Client: The target is phosphoglycerate mutase from Pseudonocardiaceae: MTIYLARHGQTAYNQTRRFQGQTEVPLDETGQRQAKELAVTVADLGLVALWSSPLTRARQTAEAVSAHIGVPIRFDPRLMETDTGVWTDRLYDELAAADPGAFHGWVSGAEDFGFDGGETYAEQGDRVMAALVEIERGPRPALVVCHGMVMRLALTRRAGAADAWSSSETIPNTAVIELPPAVQG

The starting design is a minibinder of 66 residues: MRRLYERKRRLSDDLLLFVFNAKKYPEEIRRWEASQLRSGRVRFVEVDRDPDNPDRLIIRVKLRRR

A model of the two together, with the target as the first chain:
Amino acid sequence: MTIYLARHGQTAYNQTRRFQGQTEVPLDETGQRQAKELAVTVADLGLVALWSSPLTRARQTAEAVSAHIGVPIRFDPRLMETDTGVWTDRLYDELAAADPGAFHGWVSGAEDFGFDGGETYAEQGDRVMAALVEIERGPRPALVVCHGMVMRLALTRRAGAADAWSSSETIPNTAVIELPPAVQG
Amino acid sequence: MRRLYERKRRLSDDLLLFVFNAKKYPEEIRRWEASQLRSGRVRFVEVDRDPDNPDRLIIRVKLRRR
């Protein structure tokens, strides 16, 4: 049975290309519409469980889905976006100018990349996969409302990086993917 | 200090249920949810809003196994 992952709706930081990290930036007006559209899109999937990152932008997106399909929301902090440390709230362009070497490191997307004062992508991937493994043991089909980097890490850990989203591509807000099943060796 | 929830019940060894009036202290309830999630003893928090009674918020706290 399937686990679906969905990215939260748009926020002002998405529009201005600013690191959100674990801030509580809410959905903007477009993001609120996207959340309602997501709810309609997933209504026919037979969802029996709804999980979410507790960050406001994900919570608001999941609330729109929950209101539409009548499934309670389970919040798990392991599903949160990356702790971006000292880069939090900073504009991409400012960081690219101030420290191009570190910014290039971020663009590369390597799991050993880490944010000063924050976490590495390896650390985030570990906590994300721990949560998803537990979700797989429970009721399915399930939807997990989360974040772009959560989705990339989950795909990479399960299938060796889906070609649909390169490290330089933006995952669309409210995009939905299926989590590939664990490989039985 | 006033109590945020109207009812607390232990449903099992690892499951607690809280009932809130969602209208009275919505931001305080959200801060309470966040504090539960920061606890090292909580596995997840489930929020259930009754569409037929929007003032009633039922929150289940699932504890980690010991």
């Amino acid at each position: 049975m399937t686990i679906y992952l969905a990215r939260h709706g748009q926020t002002a930081y998405n529009q201005t290309r600013r690191f959100q990290g674990q801030t509580e930036v809410p959905l903007d007006e477009t993001g609120q519409r996207q959340a309602k559209e997501l709810a309609v899109t997933v209504a026919d999937l037979g969802l029996v469980a709804l999980w979410s990152s507790p960050l406001t932008r994900a919570r608001q997106t999941a609330e729109a889905v929950s209101a539409h399909i009548g499934v309670p929301i389970r919040f798990d902090p392991r599903l949160m976006e990356t702790d971006t440390g000292v880069w939090t709230d900073r504009l991409y362009d400012e960081l690219a100018a101030a420290d191009p070497g570190a910014f290039h490191g971020w663009v590369s997307g390597a799991e050993d990349f880490g944010f000063d004062g924050g976490e590495t992508y390896a650390e985030q991937g570990d906590r994300v996969m721990a949560a998803l493994v537990e979700i797989e043991r429970g009721p399915r089909p399930a939807l997990v409302v989360c974040h772009g980097m959560v989705m990339r890490l989950a795909l990479t850990r399960r299938a060796g990086a889906a070609d649909a989203w390169s490290s330089s591509e933006t995952i669309p807000n409210t995009a939905v993917i299926e989590l590939p099943p664990a490989v039985q060796g | 200090m006033r109590r945020l929830y109207e009812r607390k019940r232990r449903l099992s060894d690892d499951l607690l249920l809280f009932v809130f009036n969602a209208k009275k202290y919505p931001e305080e309830i959200r801060r309470w949810e966040a504090s539960q999630l920061r606890s090292g003893r909580v596995r997840f928090v489930e929020v259930d809003r009754d569409p037929d009674n929007p003032d009633r918020l039922i929150i289940r706290v699932k504890l980690r196994r010991r």

Where do the two meet?

Consultant: The binder's third strand lies along a strand of the target, with backbone hydrogen bonds from binder V45 to target F75 and from binder V47 to target I73. Around that pairing, the target offers the nonpolar side chains of W51, P54, P72, F75 and P77, along with the charges of R59, R74, R78 and E134. The binder's first helix covers the part near target R59, F75 and P77. All structures and binding outcomes here are computed, not measured.

Client: Round 1 is E33R, in the binder's first helix. How does it compare with the start?

Consultant: It is computed to be strongly unfavorable, so E33 stays. Binder E33 forms a salt bridge with target R59, and the mutation would put a positive charge opposite another. Repulsion is a likely cause, though the variant cannot be placed reliably enough to read its contacts.

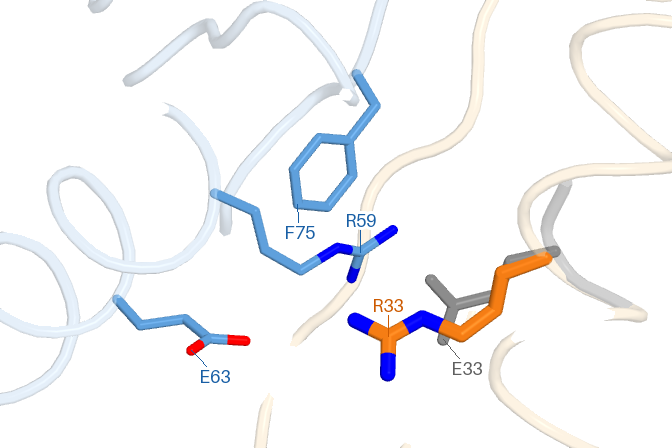
E33R laid onto the earlier design's pose, with the old side chain in gray, the new one in orange and target R59, E63 and F75 in blue. In every panel, a dashed line is a polar contact in that particular model; the text counts only contacts that most of the models share.

Client: What about E46F, on the third strand, in round 2?

Consultant: That variant is expected to be a much weaker binder, and the start remains the best design so far. Binder E46 rests against target P72 and R74 and makes a salt bridge with the arginine. Phenylalanine has no charge to offer it. No dependable binding arrangement emerges, so blaming the lost bridge is an inference.

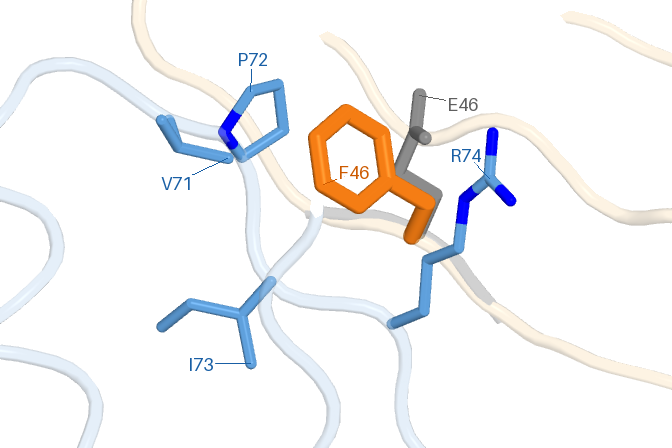
E46F overlaid on the earlier design's pose, beside target V71, P72, I73 and R74.

Client: Round 3 changes its neighbor, with V45L.

Consultant: This is computed to be favorable and is carried forward. Both valine and leucine make the same backbone hydrogen bond with target F75, a bond that does not involve the side chain. Leucine is longer and branches farther from the backbone, but it gains no contact that would explain the improvement.

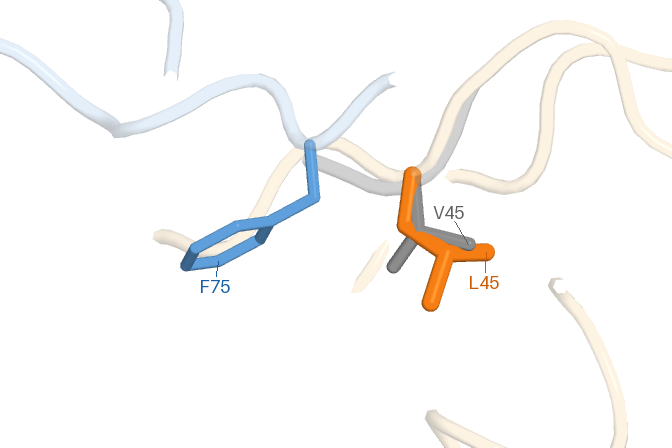
V45L next to target F75.

Client: With L45 in place, what does E46D do in round 4?

Consultant: It is computed to be highly unfavorable and is dropped. The binder, whose E46 touched target P72 and paired with R74, now has no clear position on the target. Aspartate keeps the negative charge but is one carbon shorter, which suggests that the charge needs enough reach to be useful.

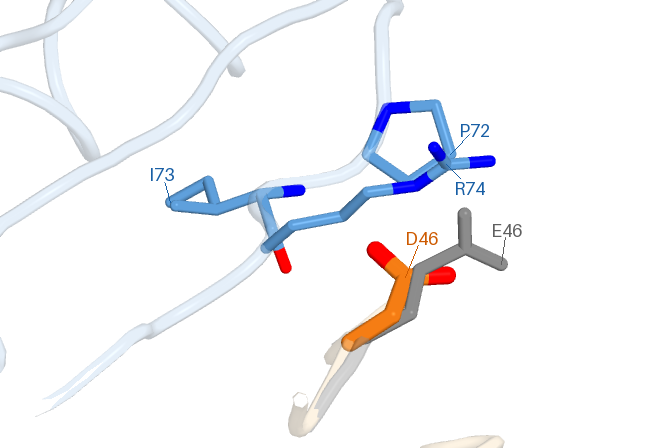
E46D placed on the earlier design's pose, near target P72, I73 and R74.

Client: And E46W in round 5?

Consultant: The result is expected to be a far weaker binder than the V45L design, which stands. Tryptophan can stack against arginine in some settings, but it cannot reproduce the salt bridge from binder E46 to target R74. The variant's placement is too uncertain to say what the ring touches.

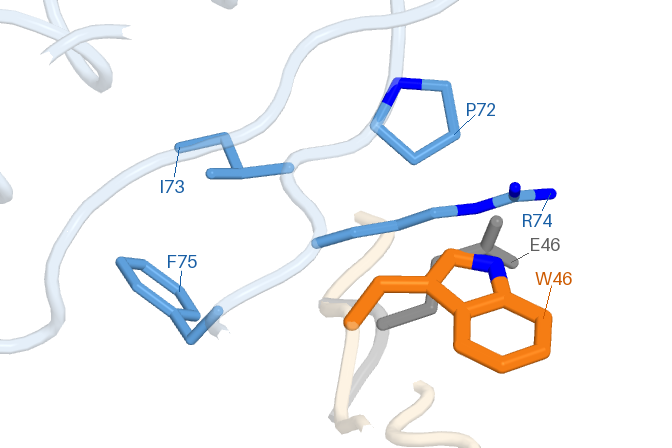
E46W superimposed on the earlier design's pose, with target P72, I73, R74 and F75.

Client: Round 6 puts tryptophan in the helix, as E33W.

Consultant: That is computed to be very unfavorable, and it is not kept. Binder W33 lies against target R59, so contact survives, but the salt bridge is gone. Arginine and tryptophan both remove the negative charge at this position, and that shared loss is the simplest reading of the two results.

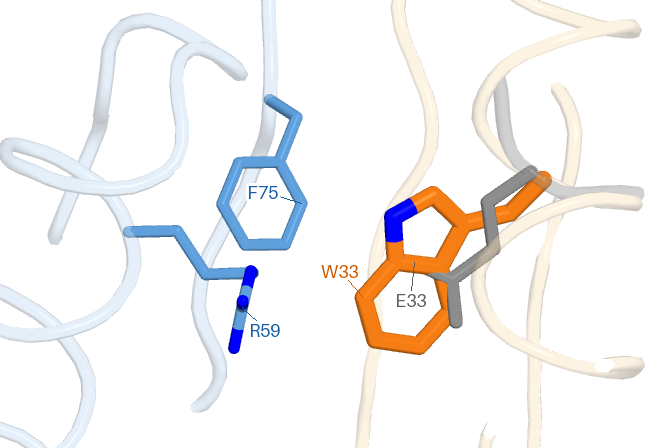
E33W beside target R59 and F75.

Client: How does L17E fare in round 7?

Consultant: It is expected to give a stronger binder, making V45L+L17E the best design so far. Position 17 is on the binder's second strand, and neither leucine nor glutamate holds a lasting contact with the target. An added negative charge might suit this arginine-rich binder, but the contacts do not explain the gain.

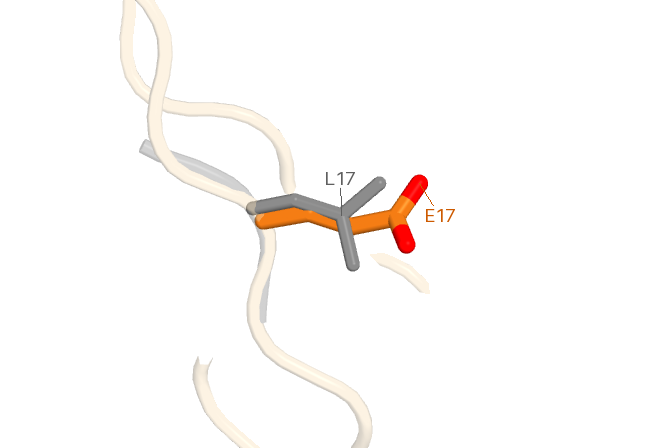
L17E, with no target residue near enough to be drawn.

Client: Round 8 swaps one aromatic residue for another, F44W.

Consultant: The swap is computed to be favorable, and the best design so far becomes V45L+L17E+F44W. On the third strand, binder F44 sat against target W51 and R74. W44 keeps both and also reaches target D76, so the larger ring plausibly covers this patch more fully.

Other contacts shift too. Binder R43 now leans on target R78, despite their like charges, and binder L37 loses touch with target P54. The outcome reflects these changes together.

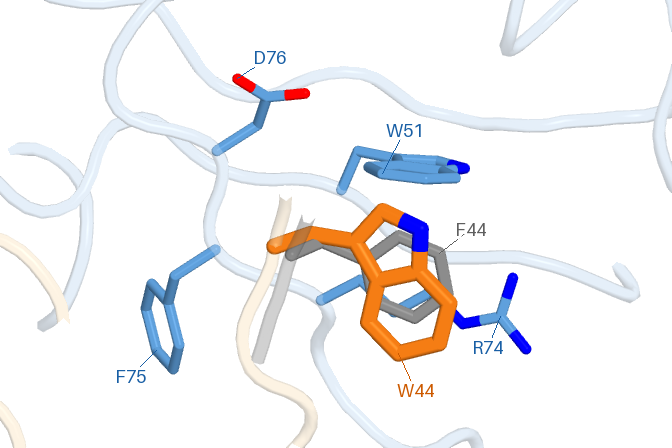
F44W among target W51, R74, F75 and D76.

Client: What happens when round 9 adds E46I to that design?

Consultant: It is expected to be a much weaker binder, so E46 is retained. Isoleucine generally suits strands, but it cannot replace glutamate's charge pairing with target R74. Whether it still touches target P72 or R74 is unclear, because the modelled complex is unreliable.

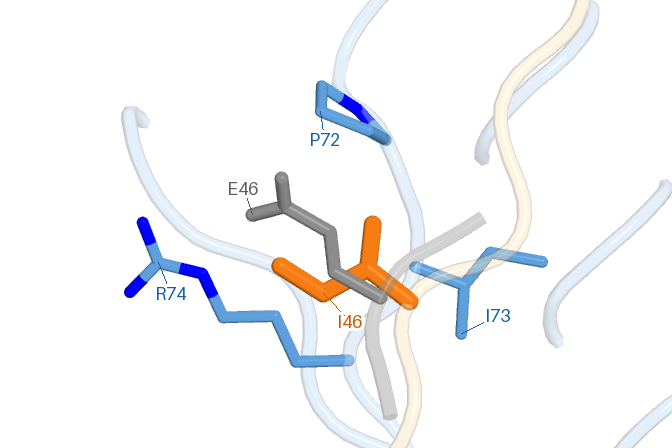
E46I near target P72, I73 and R74.

Client: And the flexible side chain of E46M, in round 10?

Consultant: It is computed to be strongly unfavorable and is set aside. Binder M46 nestles against target P72 and R74 just as glutamate did, and only the salt bridge disappears. This is the clearest sign that filling the space is insufficient and that the charge probably does much of the work.

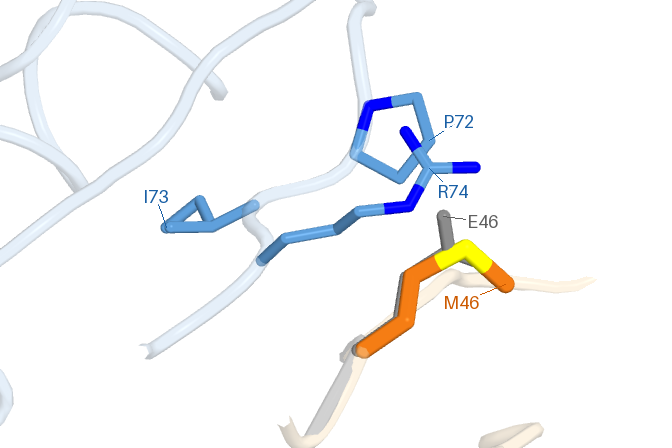
E46M alongside target P72, I73 and R74.

Client: Round 11 is V47L, one step along the strand.

Consultant: It is computed to be about neutral, so V47 stays. Binder L47 preserves the backbone hydrogen bond with target I73 and the contact with the ring of target F75. A salt bridge that the best design so far makes between binder R30 and target E63 is lost, with no evident net cost. Either nonpolar side chain seems to fit.

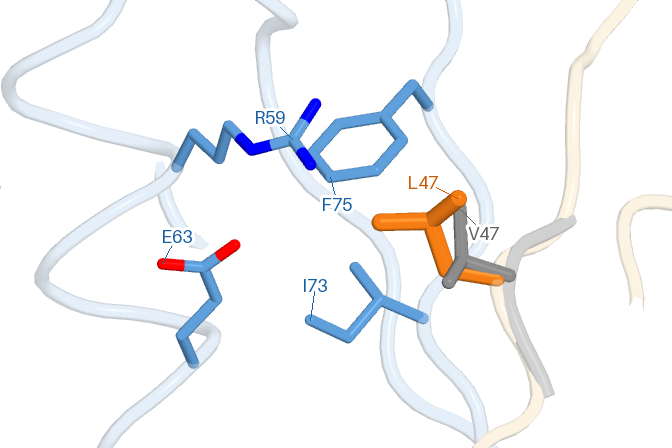
V47L with target R59, E63, I73 and F75.

Client: Round 12 tries E46D with E17 and W44 now present. What comes of it?

Consultant: This variant is expected to be a far weaker binder and is not carried forward. The modelled binder adopts a different pose, in which D46 touches target P172 instead of P72 and R74. That agrees with round 4: the shorter acid apparently cannot sustain the original arrangement in either background.

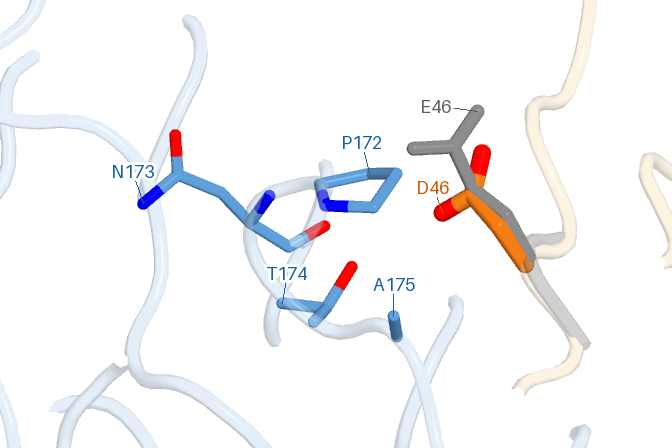
E46D with the old binder laid onto the new pose, near target P172, N173, T174 and A175.

Client: What does R43W do in round 13?

Consultant: It is computed to be unfavorable, so R43 remains. On the third strand, binder R43 forms a salt bridge with target E134 while lying against target R78. Tryptophan removes that meeting of positive charges, and it still touches and hydrogen bonds to E134, but the bridge is lost.

Meanwhile, binder W44 loses target D76, binder L37 regains target P54, and binder R64 comes near the like charge of target R78. A neutral hydrogen bond may be a poor substitute for the charge pair, though these other shifts could contribute.

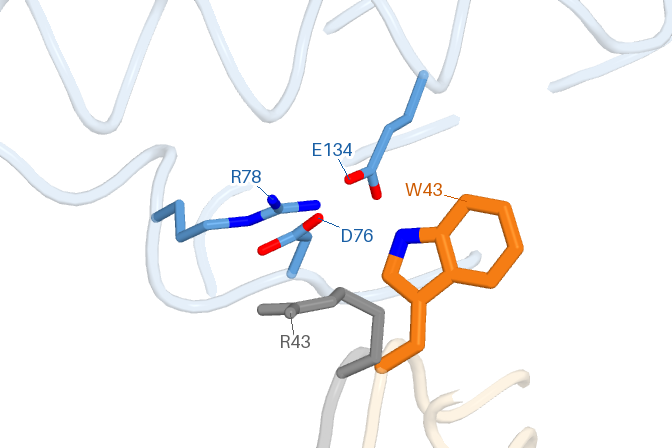
R43W beside target D76, R78 and E134.

Client: Round 14 reverses that charge, with R43E.

Consultant: The variant is expected to be a weaker binder, and the best design so far is unchanged. Glutamate might seem a partner for target R78, but binder E43 ends up near target E134, replacing attraction with likely repulsion. Again binder W44 loses target D76 while binder L37 regains target P54. Both replacements suggest that the bridge to E134 is worth the proximity to R78.

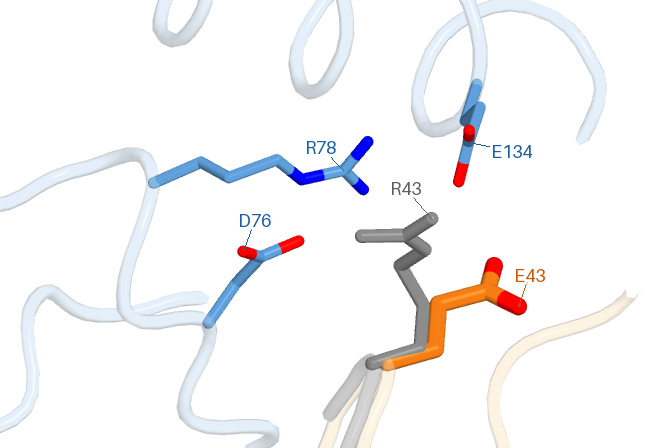
R43E with target D76, R78 and E134.

Client: How about Q36L in round 15?

Consultant: It is expected to bind about equally well and is not adopted. Position 36 is on the binder's first helix, but neither glutamine nor leucine engages the target consistently. The added nonpolar surface apparently has nothing to rest against.

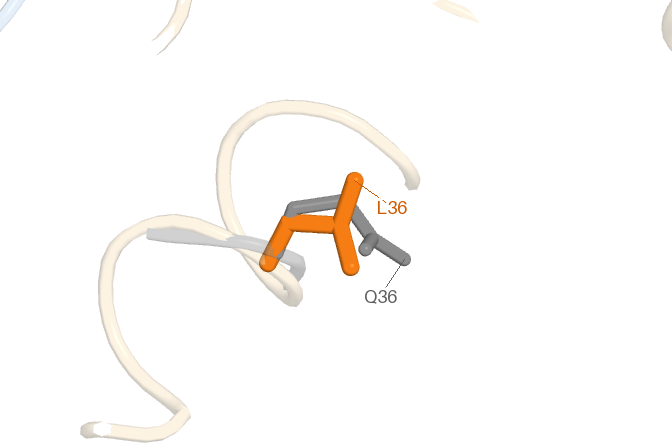
Q36L, with no target residue close enough to show.

Client: Which design comes out best overall?

Consultant: V45L+L17E+F44W, which is expected to be a much stronger binder than the start and has a confidently predicted interface. Its sequence is: MRRLYERKRRLSDDLLEFVFNAKKYPEEIRRWEASQLRSGRVRWLEVDRDPDNPDRLIIRVKLRRR

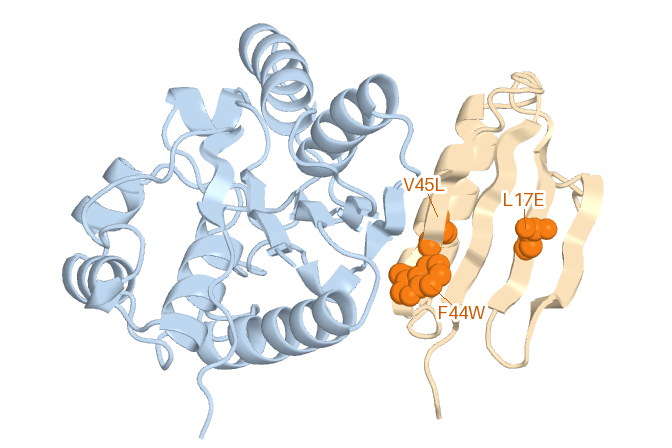
The whole final complex, with the target in pale blue, the binder in pale orange and the side chains of V45L+L17E+F44W as orange spheres.

Client: So what does this target want from a binder?

Consultant: The predictions favor a strand that pairs with target F75 and I73 through the backbone of binder positions 45 and 47. Leucine is preferred to valine at 45, and either serves at 47. Beside them, they favor a large aromatic side chain at binder 44, with tryptophan spanning target W51, R74 and D76. Binder L37 and D48 add contacts, though neither is varied here.

They also favor three salt bridges: binder E46 to target R74, binder E33 to target R59, and binder R43 to target E134. Position 46 appears to need both the charge and the length of glutamate. Away from the interface, glutamate is preferred to leucine at binder 17, for reasons that remain unclear.

What they disfavor is trading any of those bridges for bulk, reversing the charge at binder 33 or 43, or shortening the acid at 46. The largest predicted losses come from replacing binder E33 or E46, even when the new side chain still touches the same target residues.